Interviewer: A lysine on a helix of the target, a bacterial YCII-related domain-containing protein, faces both acidic and basic side chains of this antibody Fv.

The target sequence: MKTVVIGESSGASMETIMSIYPRHKAVLDKYIESGEVIGVGPFADRGNMAIFKTRAAAEQFVKEDPFILEGMVKSFVIRDWMDEMLPG

The starting Fv: VH: QVQLVQSGAEVKKPGSSVKVSCKASGGTKFKFRVSWVRQAPGQGLEYLGWIYPNSGKTKYNEKFKGRVTITADKSTSTAYMELSSLRSEDTAVYYCARTERTDDSGNYFEYWGQGTMVTVSS VL: DVVMTQSPLSLPVTLGQPASISCRSSQSFVYWDNIPDYYWFQQRPGQSPRRLIYKISTRDSGVPDRFSGSGSGTDFTLKISRVEAEDVGVYYCMQEVARTWTFGQGTKLEIK

Backbone model:
Amino acid sequence: MKTVVIGESSGASMETIMSIYPRHKAVLDKYIESGEVIGVGPFADRGNMAIFKTRAAAEQFVKEDPFILEGMVKSFVIRDWMDEMLPG
Amino acid sequence: QVQLVQSGAEVKKPGSSVKVSCKASGGTKFKFRVSWVRQAPGQGLEYLGWIYPNSGKTKYNEKFKGRVTITADKSTSTAYMELSSLRSEDTAVYYCARTERTDDSGNYFEYWGQGTMVTVSS
Amino acid sequence: DVVMTQSPLSLPVTLGQPASISCRSSQSFVYWDNIPDYYWFQQRPGQSPRRLIYKISTRDSGVPDRFSGSGSGTDFTLKISRVEAEDVGVYYCMQEVARTWTFGQGTKLEIK
Repeated sequence: MKTVVIGESSGASMETIMSIYPRHKAVLDKYIESGEVIGVGPFADRGNMAIFKTRAAAEQFVKEDPFILEGMVKSFVIRDWMDEMLPG
Repeated sequence: QVQLVQSGAEVKKPGSSVKVSCKASGGTKFKFRVSWVRQAPGQGLEYLGWIYPNSGKTKYNEKFKGRVTITADKSTSTAYMELSSLRSEDTAVYYCARTERTDDSGNYFEYWGQGTMVTVSS
Repeated sequence: DVVMTQSPLSLPVTLGQPASISCRSSQSFVYWDNIPDYYWFQQRPGQSPRRLIYKISTRDSGVPDRFSGSGSGTDFTLKISRVEAEDVGVYYCMQEVARTWTFGQGTKLEIK
């Protein structure tokens, strides 16, 4: 089981997003270093997704992420994903 | 002061493998992304990949077609880059580096290893 | 694939005169949460690379104020207001997207 955070963009300006992005990346780097995050990135059209090993990690991330805290994310959902990870 | 200290120069034959080490010293916890870059004689810098040592997560430049393997040993604060199926064009100086922002303070760290010359010749 | 193109590739300069190096990204996709970042590195003869500029225009700690970076979109410039002997070396621009690095070819700065 994985836990997925799906964020919806608030429509903030690209200038504002770019000014905050380095802090957002630094938060993600901590989760990559701990191994709690499995994958991250934007959807091709809008919004973004982060995949976590545990729900606890996902819930902690949404309390720390500058994009969420400073309104770059309009809304988000946290969903438990009963995944089947296929061999590569 | 943090230093990245690399293993010594190596001479290899085509078709063999080389493993370069990069040891972090100076009392800093080994909890930062280590990136690898190479530079052929008289040429520019080329990105190889990176590792987050605590989690073991890696990402590679796909141009190496799976010939590069990056690992880390937390107990010795050492990262490794292994390049297999060596060719003469792999002759280069190989660097490890840390160049990322660490936290909310806005500080950016930069440390480079001294480089490791790998010569591939028949 | 992203290509970073530098100009000029060789830059002879008289001591005390300004120098300017251009860098262009072949393509930059700017998604909401996948922002490219741009850097300049210096490599003095016989030394490891050293970061000079990050975030297009921010000087690293300890970098002299005679170095400045600028740019927008896909076009970036490194300027040295007055070249000193210690500035001899090769200068690289770099793009980082999704923690992946792409370097320019390098510009060799020499004193005439």

How should we read the mutants?

Designer: All structures and binding effects here are computational estimates, unconfirmed by experiment. HC and LC mark the antibody's heavy and light chains, and numbering is sequential along each chain. Each mutant is compared with the parent, the best design so far.

Interviewer: What does LC R99->N do? This CDR-L3 arginine forms a salt bridge with target D29 and lies against K25 and I32.

Designer: Computed binding goes down sharply, and no reliable bound structure emerges. Asparagine, short and neutral, probably cannot replace the charge pair.

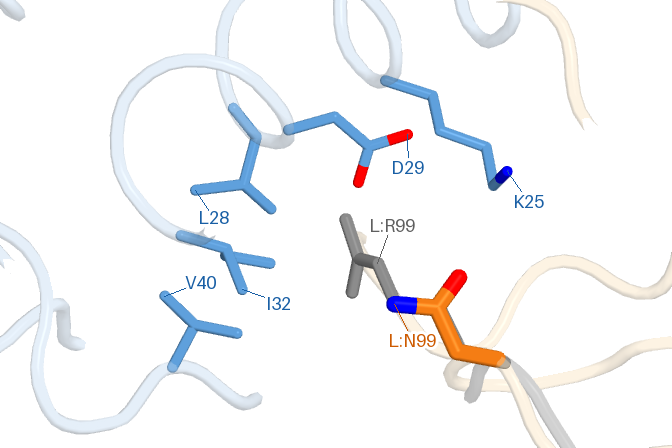
LC R99->N near target K25, D29 and I32, with the old side chain gray, the new one orange and target residues blue. Each close-up shows one of several predicted models, with close polar atoms joined by dashes; only those that persist from model to model count as bonds in the text.

Interviewer: And HC F32->R, in CDR-H1, where phenylalanine only grazes target E33?

Designer: It is predicted to strengthen binding, and becomes the parent. Arginine also just brushes E33, though their opposite charges may help. Elsewhere, LC Y39 gains a hydrogen bond to target K25, while HC N54 and LC D33 lose contacts, so the cause is uncertain.

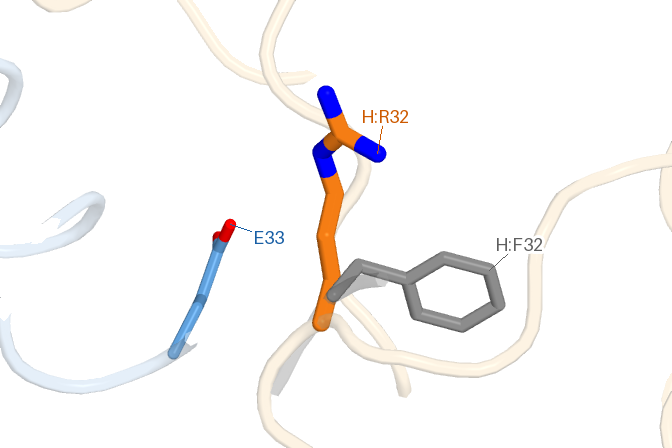
HC F32->R beside target E33.

Interviewer: What about HC S105->D with LC R99->H? The CDR-H3 serine skims target P22 and R23, while the arginine holds D29 and the K25 backbone.

Designer: The pair is computed to be unfavorable. The aspartate finds no stable partner. Histidine touches target I32 and hydrogen-bonds to D29, but the salt bridge and backbone bond disappear, a plausible cost.

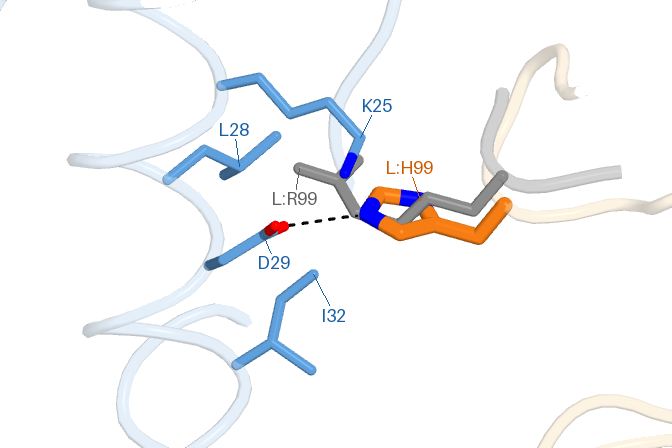
LC R99->H with target K25, L28, D29 and I32.

Interviewer: Suppose LC R99->L replaces that same arginine, alongside LC W32->F. The CDR-L1 tryptophan rests against target N48, F67 and V73.

Designer: That is predicted to weaken binding greatly, leaving no dependable complex. Leucine cannot pair with target D29, and phenylalanine may underfill the hydrophobic patch, but their effects cannot be separated.

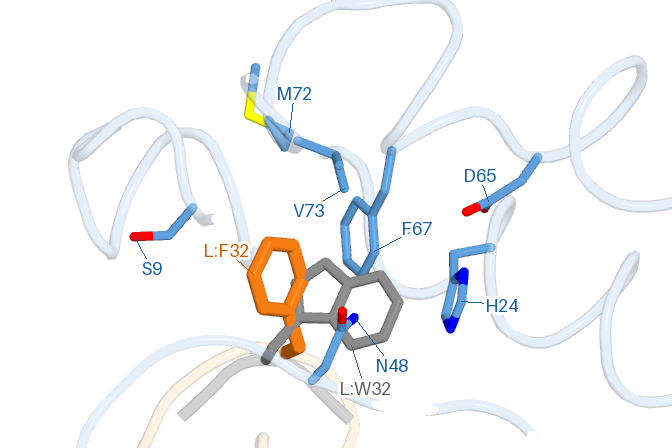
LC W32->F among target residues including N48, F67, M72 and V73.

Interviewer: How do LC N34->W and LC E96->V fare? The CDR-L1 asparagine touches target P42, and the CDR-L3 glutamate pairs with K25.

Designer: Together they are computed to be strongly unfavorable, and the antibody's placement becomes uncertain. Valine removes a countercharge for the lysine, and tryptophan may crowd the proline. Either could be responsible.

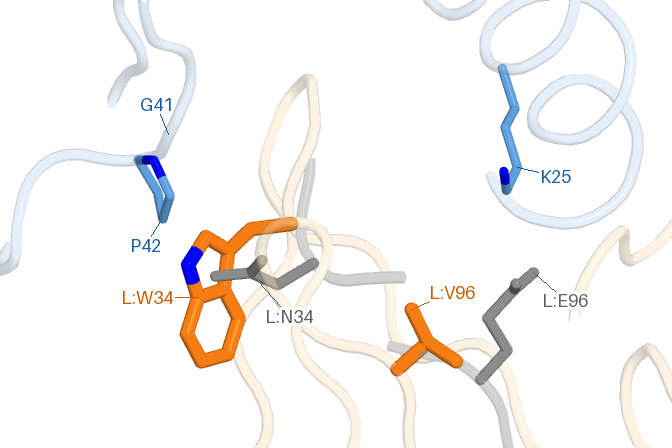
LC N34->W and LC E96->V with target K25, G41 and P42.

Interviewer: HC R101 in CDR-H3 forms a salt bridge with target E33. What happens with HC R101->L?

Designer: Computed binding is about unchanged, so the parent stays. Leucine makes no lasting contact, suggesting that this bridge contributes little here.

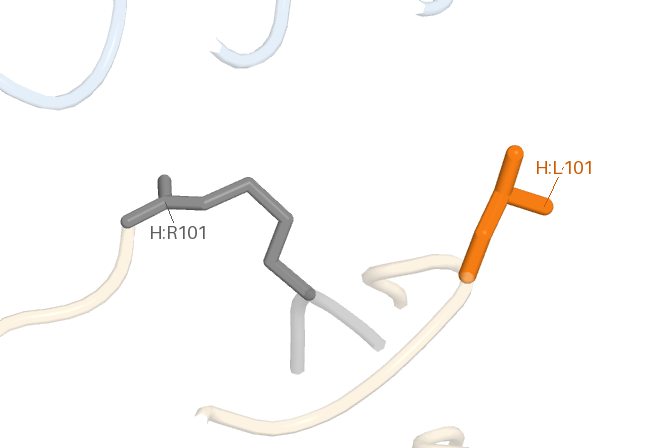
HC R101->L, with the old binder laid onto the new pose and no target residue close enough to draw.

Interviewer: And LC R99->H alone, replacing the arginine that meets target K25, D29 and I32?

Designer: Computed binding goes far down. Histidine again hydrogen-bonds to D29 without the salt bridge or the K25 backbone bond. Arginine's reach and charge together probably matter, since asparagine, leucine and histidine all lack that combination. The milder loss alongside HC S105->D has no clear explanation in the contacts.

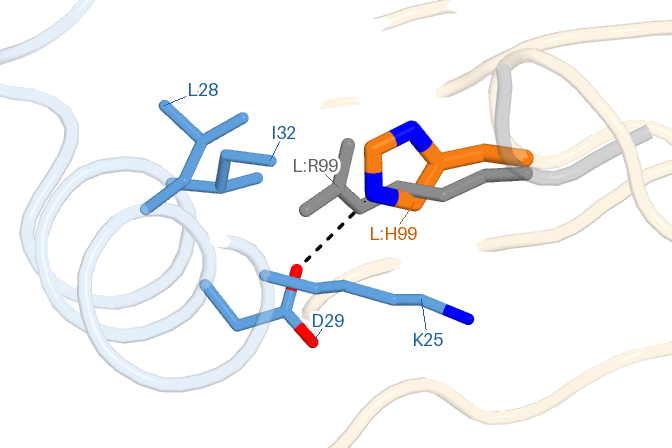
LC R99->H beside target K25, L28, D29 and I32.

Interviewer: Consider HC Y52->K with HC R101->V. The CDR-H2 tyrosine hydrogen-bonds to target D29 and covers I32 and E33, while the arginine pairs with E33.

Designer: They are predicted to weaken binding severely, with no trustworthy bound arrangement. Since leucine is tolerated at HC 101, losing the tyrosine is the likelier cause, although valine is not tested alone.

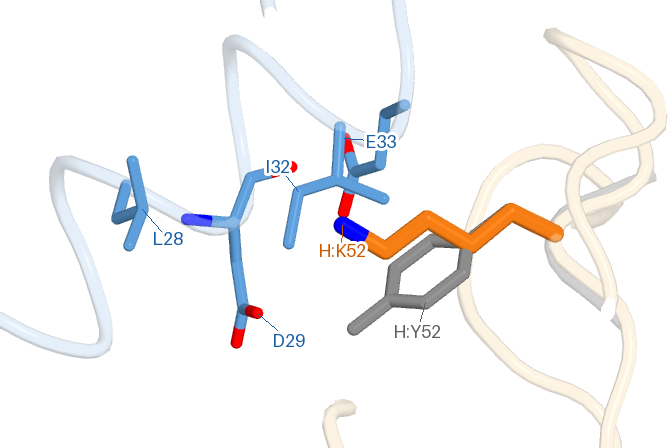
HC Y52->K laid onto the parent's pose, near target L28, D29, I32 and E33.

Interviewer: What if that tyrosine changes through HC Y52->R, together with LC V30->F? The CDR-L1 valine hardly reaches target M14.

Designer: Computed binding goes down steeply, again without a settled complex. Positive charge apparently cannot replace the tyrosine's ring and hydroxyl, even beside acidic residues, though the added phenylalanine may also interfere.

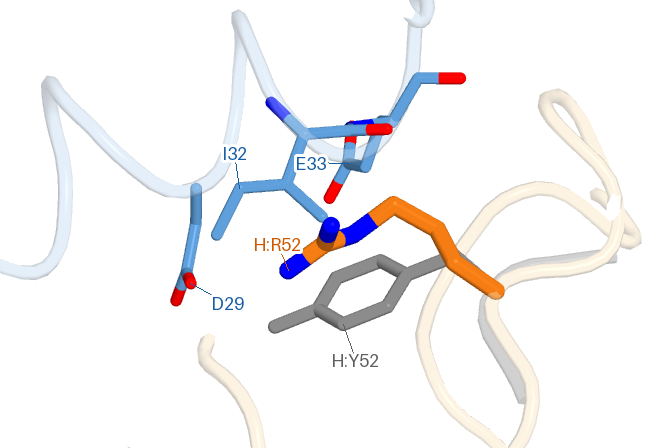
HC Y52->R laid onto the parent's pose, near target D29, I32 and E33.

Interviewer: How about HC K57->Y with HC Y108->R? The CDR-H2 lysine touches target G35 and bonds to the V37 backbone. The CDR-H3 tyrosine hydrogen-bonds to target D29.

Designer: This mutant is computed to be highly unfavorable. The new tyrosine leans on target I32, while the arginine sits near K25. Repulsion between those positive charges and the lost hydrogen bonds may all contribute.

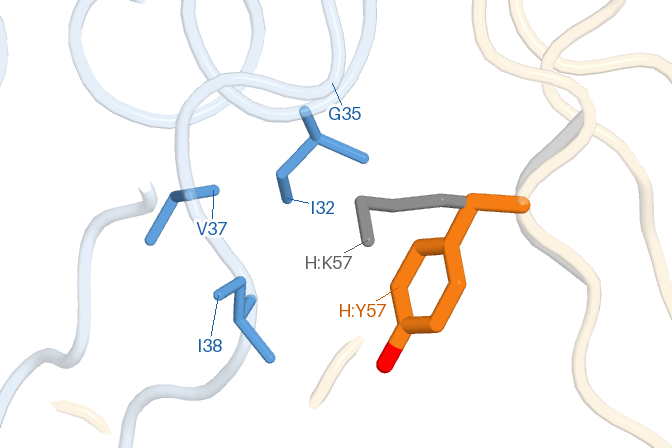
HC K57->Y with target I32, G35, V37 and I38.

Interviewer: In CDR-L1, what do LC D33->Y and LC D37->E do? The first aspartate touches target G41, and the second pairs with K25.

Designer: Computed binding goes up, and both carry forward. Tyrosine spreads across target H24, V40, G41, P42 and N48. Glutamate keeps the salt bridge and also reaches target Y21. Better surface coverage is a likely reason, though neither substitution is isolated.

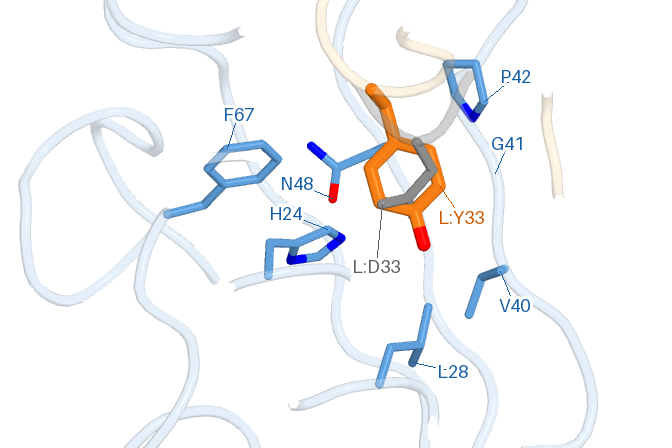
LC D33->Y among target residues including H24, V40, G41, P42 and N48.

Interviewer: Then HC F30->N with LC Y33->D? The CDR-H1 phenylalanine has no consistent target contact, and the tyrosine covers the patch you just described.

Designer: Predicted binding holds about level, and the parent stays. Asparagine remains unengaged, while aspartate touches and hydrogen-bonds to target H24. That bond may offset the lost packing, or the HC substitution may compensate.

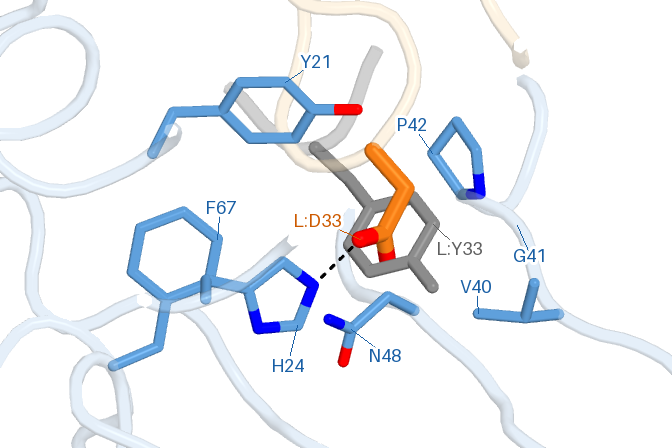
LC Y33->D near target H24, V40, G41, P42 and N48.

Interviewer: And the same HC F30->N with HC R32->F? In this parent, that arginine forms a salt bridge with target E33.

Designer: The combination is computed to be favorable and becomes the parent. Both new residues only graze E33, but HC R101 now pairs with it and touches target K30, while HC D104 meets target V27. CDR-H3 may settle better. Since the opposite substitution at HC 32 helps earlier, the preference there seems to depend on its surroundings.

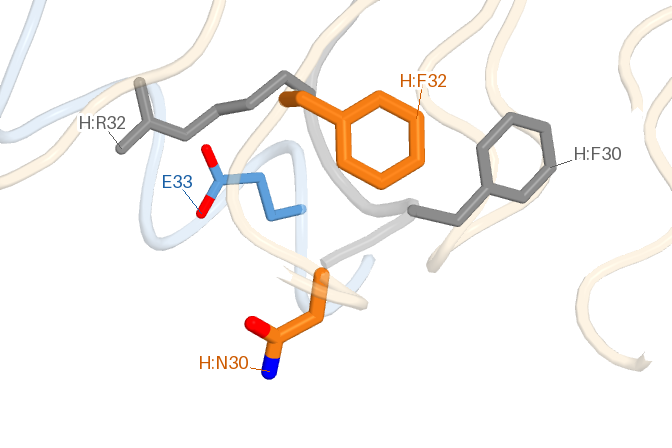
HC R32->F and HC F30->N with target E33.

Interviewer: What of HC K57->M with LC E37->D? The lysine contacts target I32, G35 and the V37 backbone, and the glutamate meets Y21 and K25.

Designer: The computed effect is roughly neutral, so neither is kept. Methionine retains the packing without the backbone bond. Aspartate loses the salt bridge and merely skims target P22. New contacts to target K25 from HC Y108 and LC Y39 may compensate.

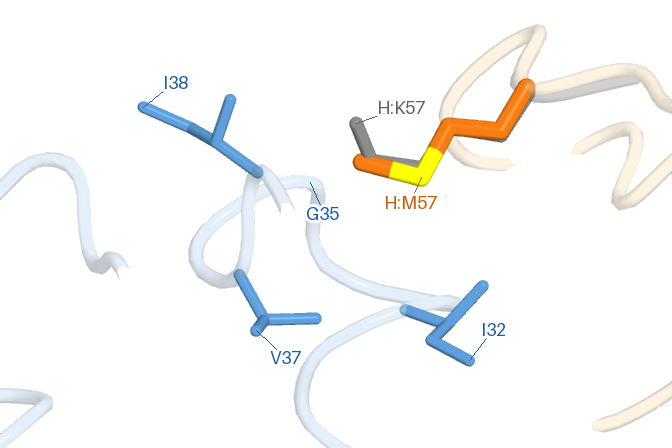
HC K57->M beside target I32, G35, V37 and I38.

Interviewer: And that HC K57->M with LC I35->M? The CDR-L1 isoleucine nestles against target I17, M18, Y21 and F67.

Designer: Computed binding stays much the same, and the parent stands. HC M57 touches target I32, while LC M35 trades target F67 for M14 and keeps the rest. That patch seems to accept either hydrophobic shape.

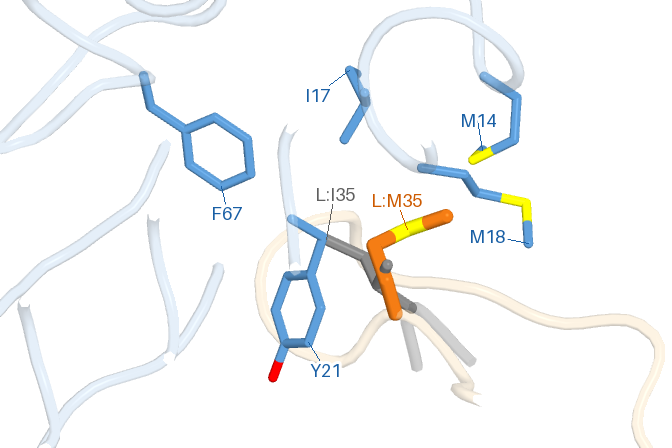
LC I35->M with target M14, I17, M18, Y21 and F67.

Interviewer: Which design comes out best overall?

Designer: The one carrying HC F30->N, LC D33->Y and LC D37->E, with HC F32 as at the start. It is predicted to bind far better than the starting Fv, with a confidently modelled interface.

Its sequence: VH: QVQLVQSGAEVKKPGSSVKVSCKASGGTKNKFRVSWVRQAPGQGLEYLGWIYPNSGKTKYNEKFKGRVTITADKSTSTAYMELSSLRSEDTAVYYCARTERTDDSGNYFEYWGQGTMVTVSS VL: DVVMTQSPLSLPVTLGQPASISCRSSQSFVYWYNIPEYYWFQQRPGQSPRRLIYKISTRDSGVPDRFSGSGSGTDFTLKISRVEAEDVGVYYCMQEVARTWTFGQGTKLEIK

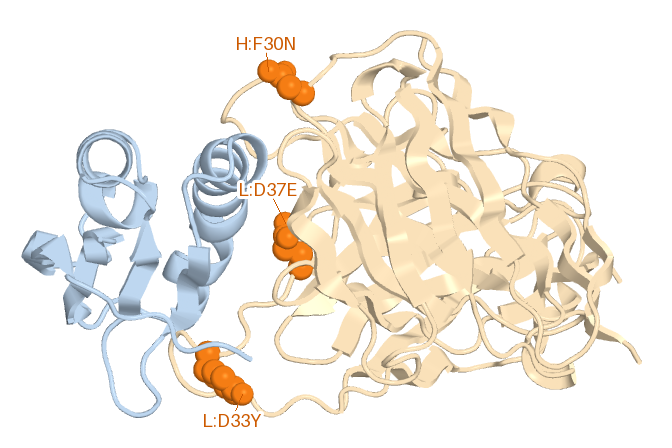
The whole final complex, with the target pale blue, the binder pale orange and side chains that differ from the start as orange spheres.

Interviewer: So what does this target want from a binder?

Designer: The predictions favor a close match to its helix bearing K25 and D29. The clearest preference is for arginine at LC 99, pairing with target D29. Mutants with paired substitutions also point to tyrosines at HC 52 and HC 108, which hydrogen-bond to that aspartate, and an acid at LC 96 facing target K25, joined by LC E37.

Nearby, the models favor hydrophobic cover from LC W32 and an isoleucine or methionine at LC 35, around target I17. LC 33, HC 57 and HC 101 appear to allow some variety. The predictions argue against short or neutral replacements at LC 99, against trading those tyrosines for basic residues, and against adding positive charge beside target K25.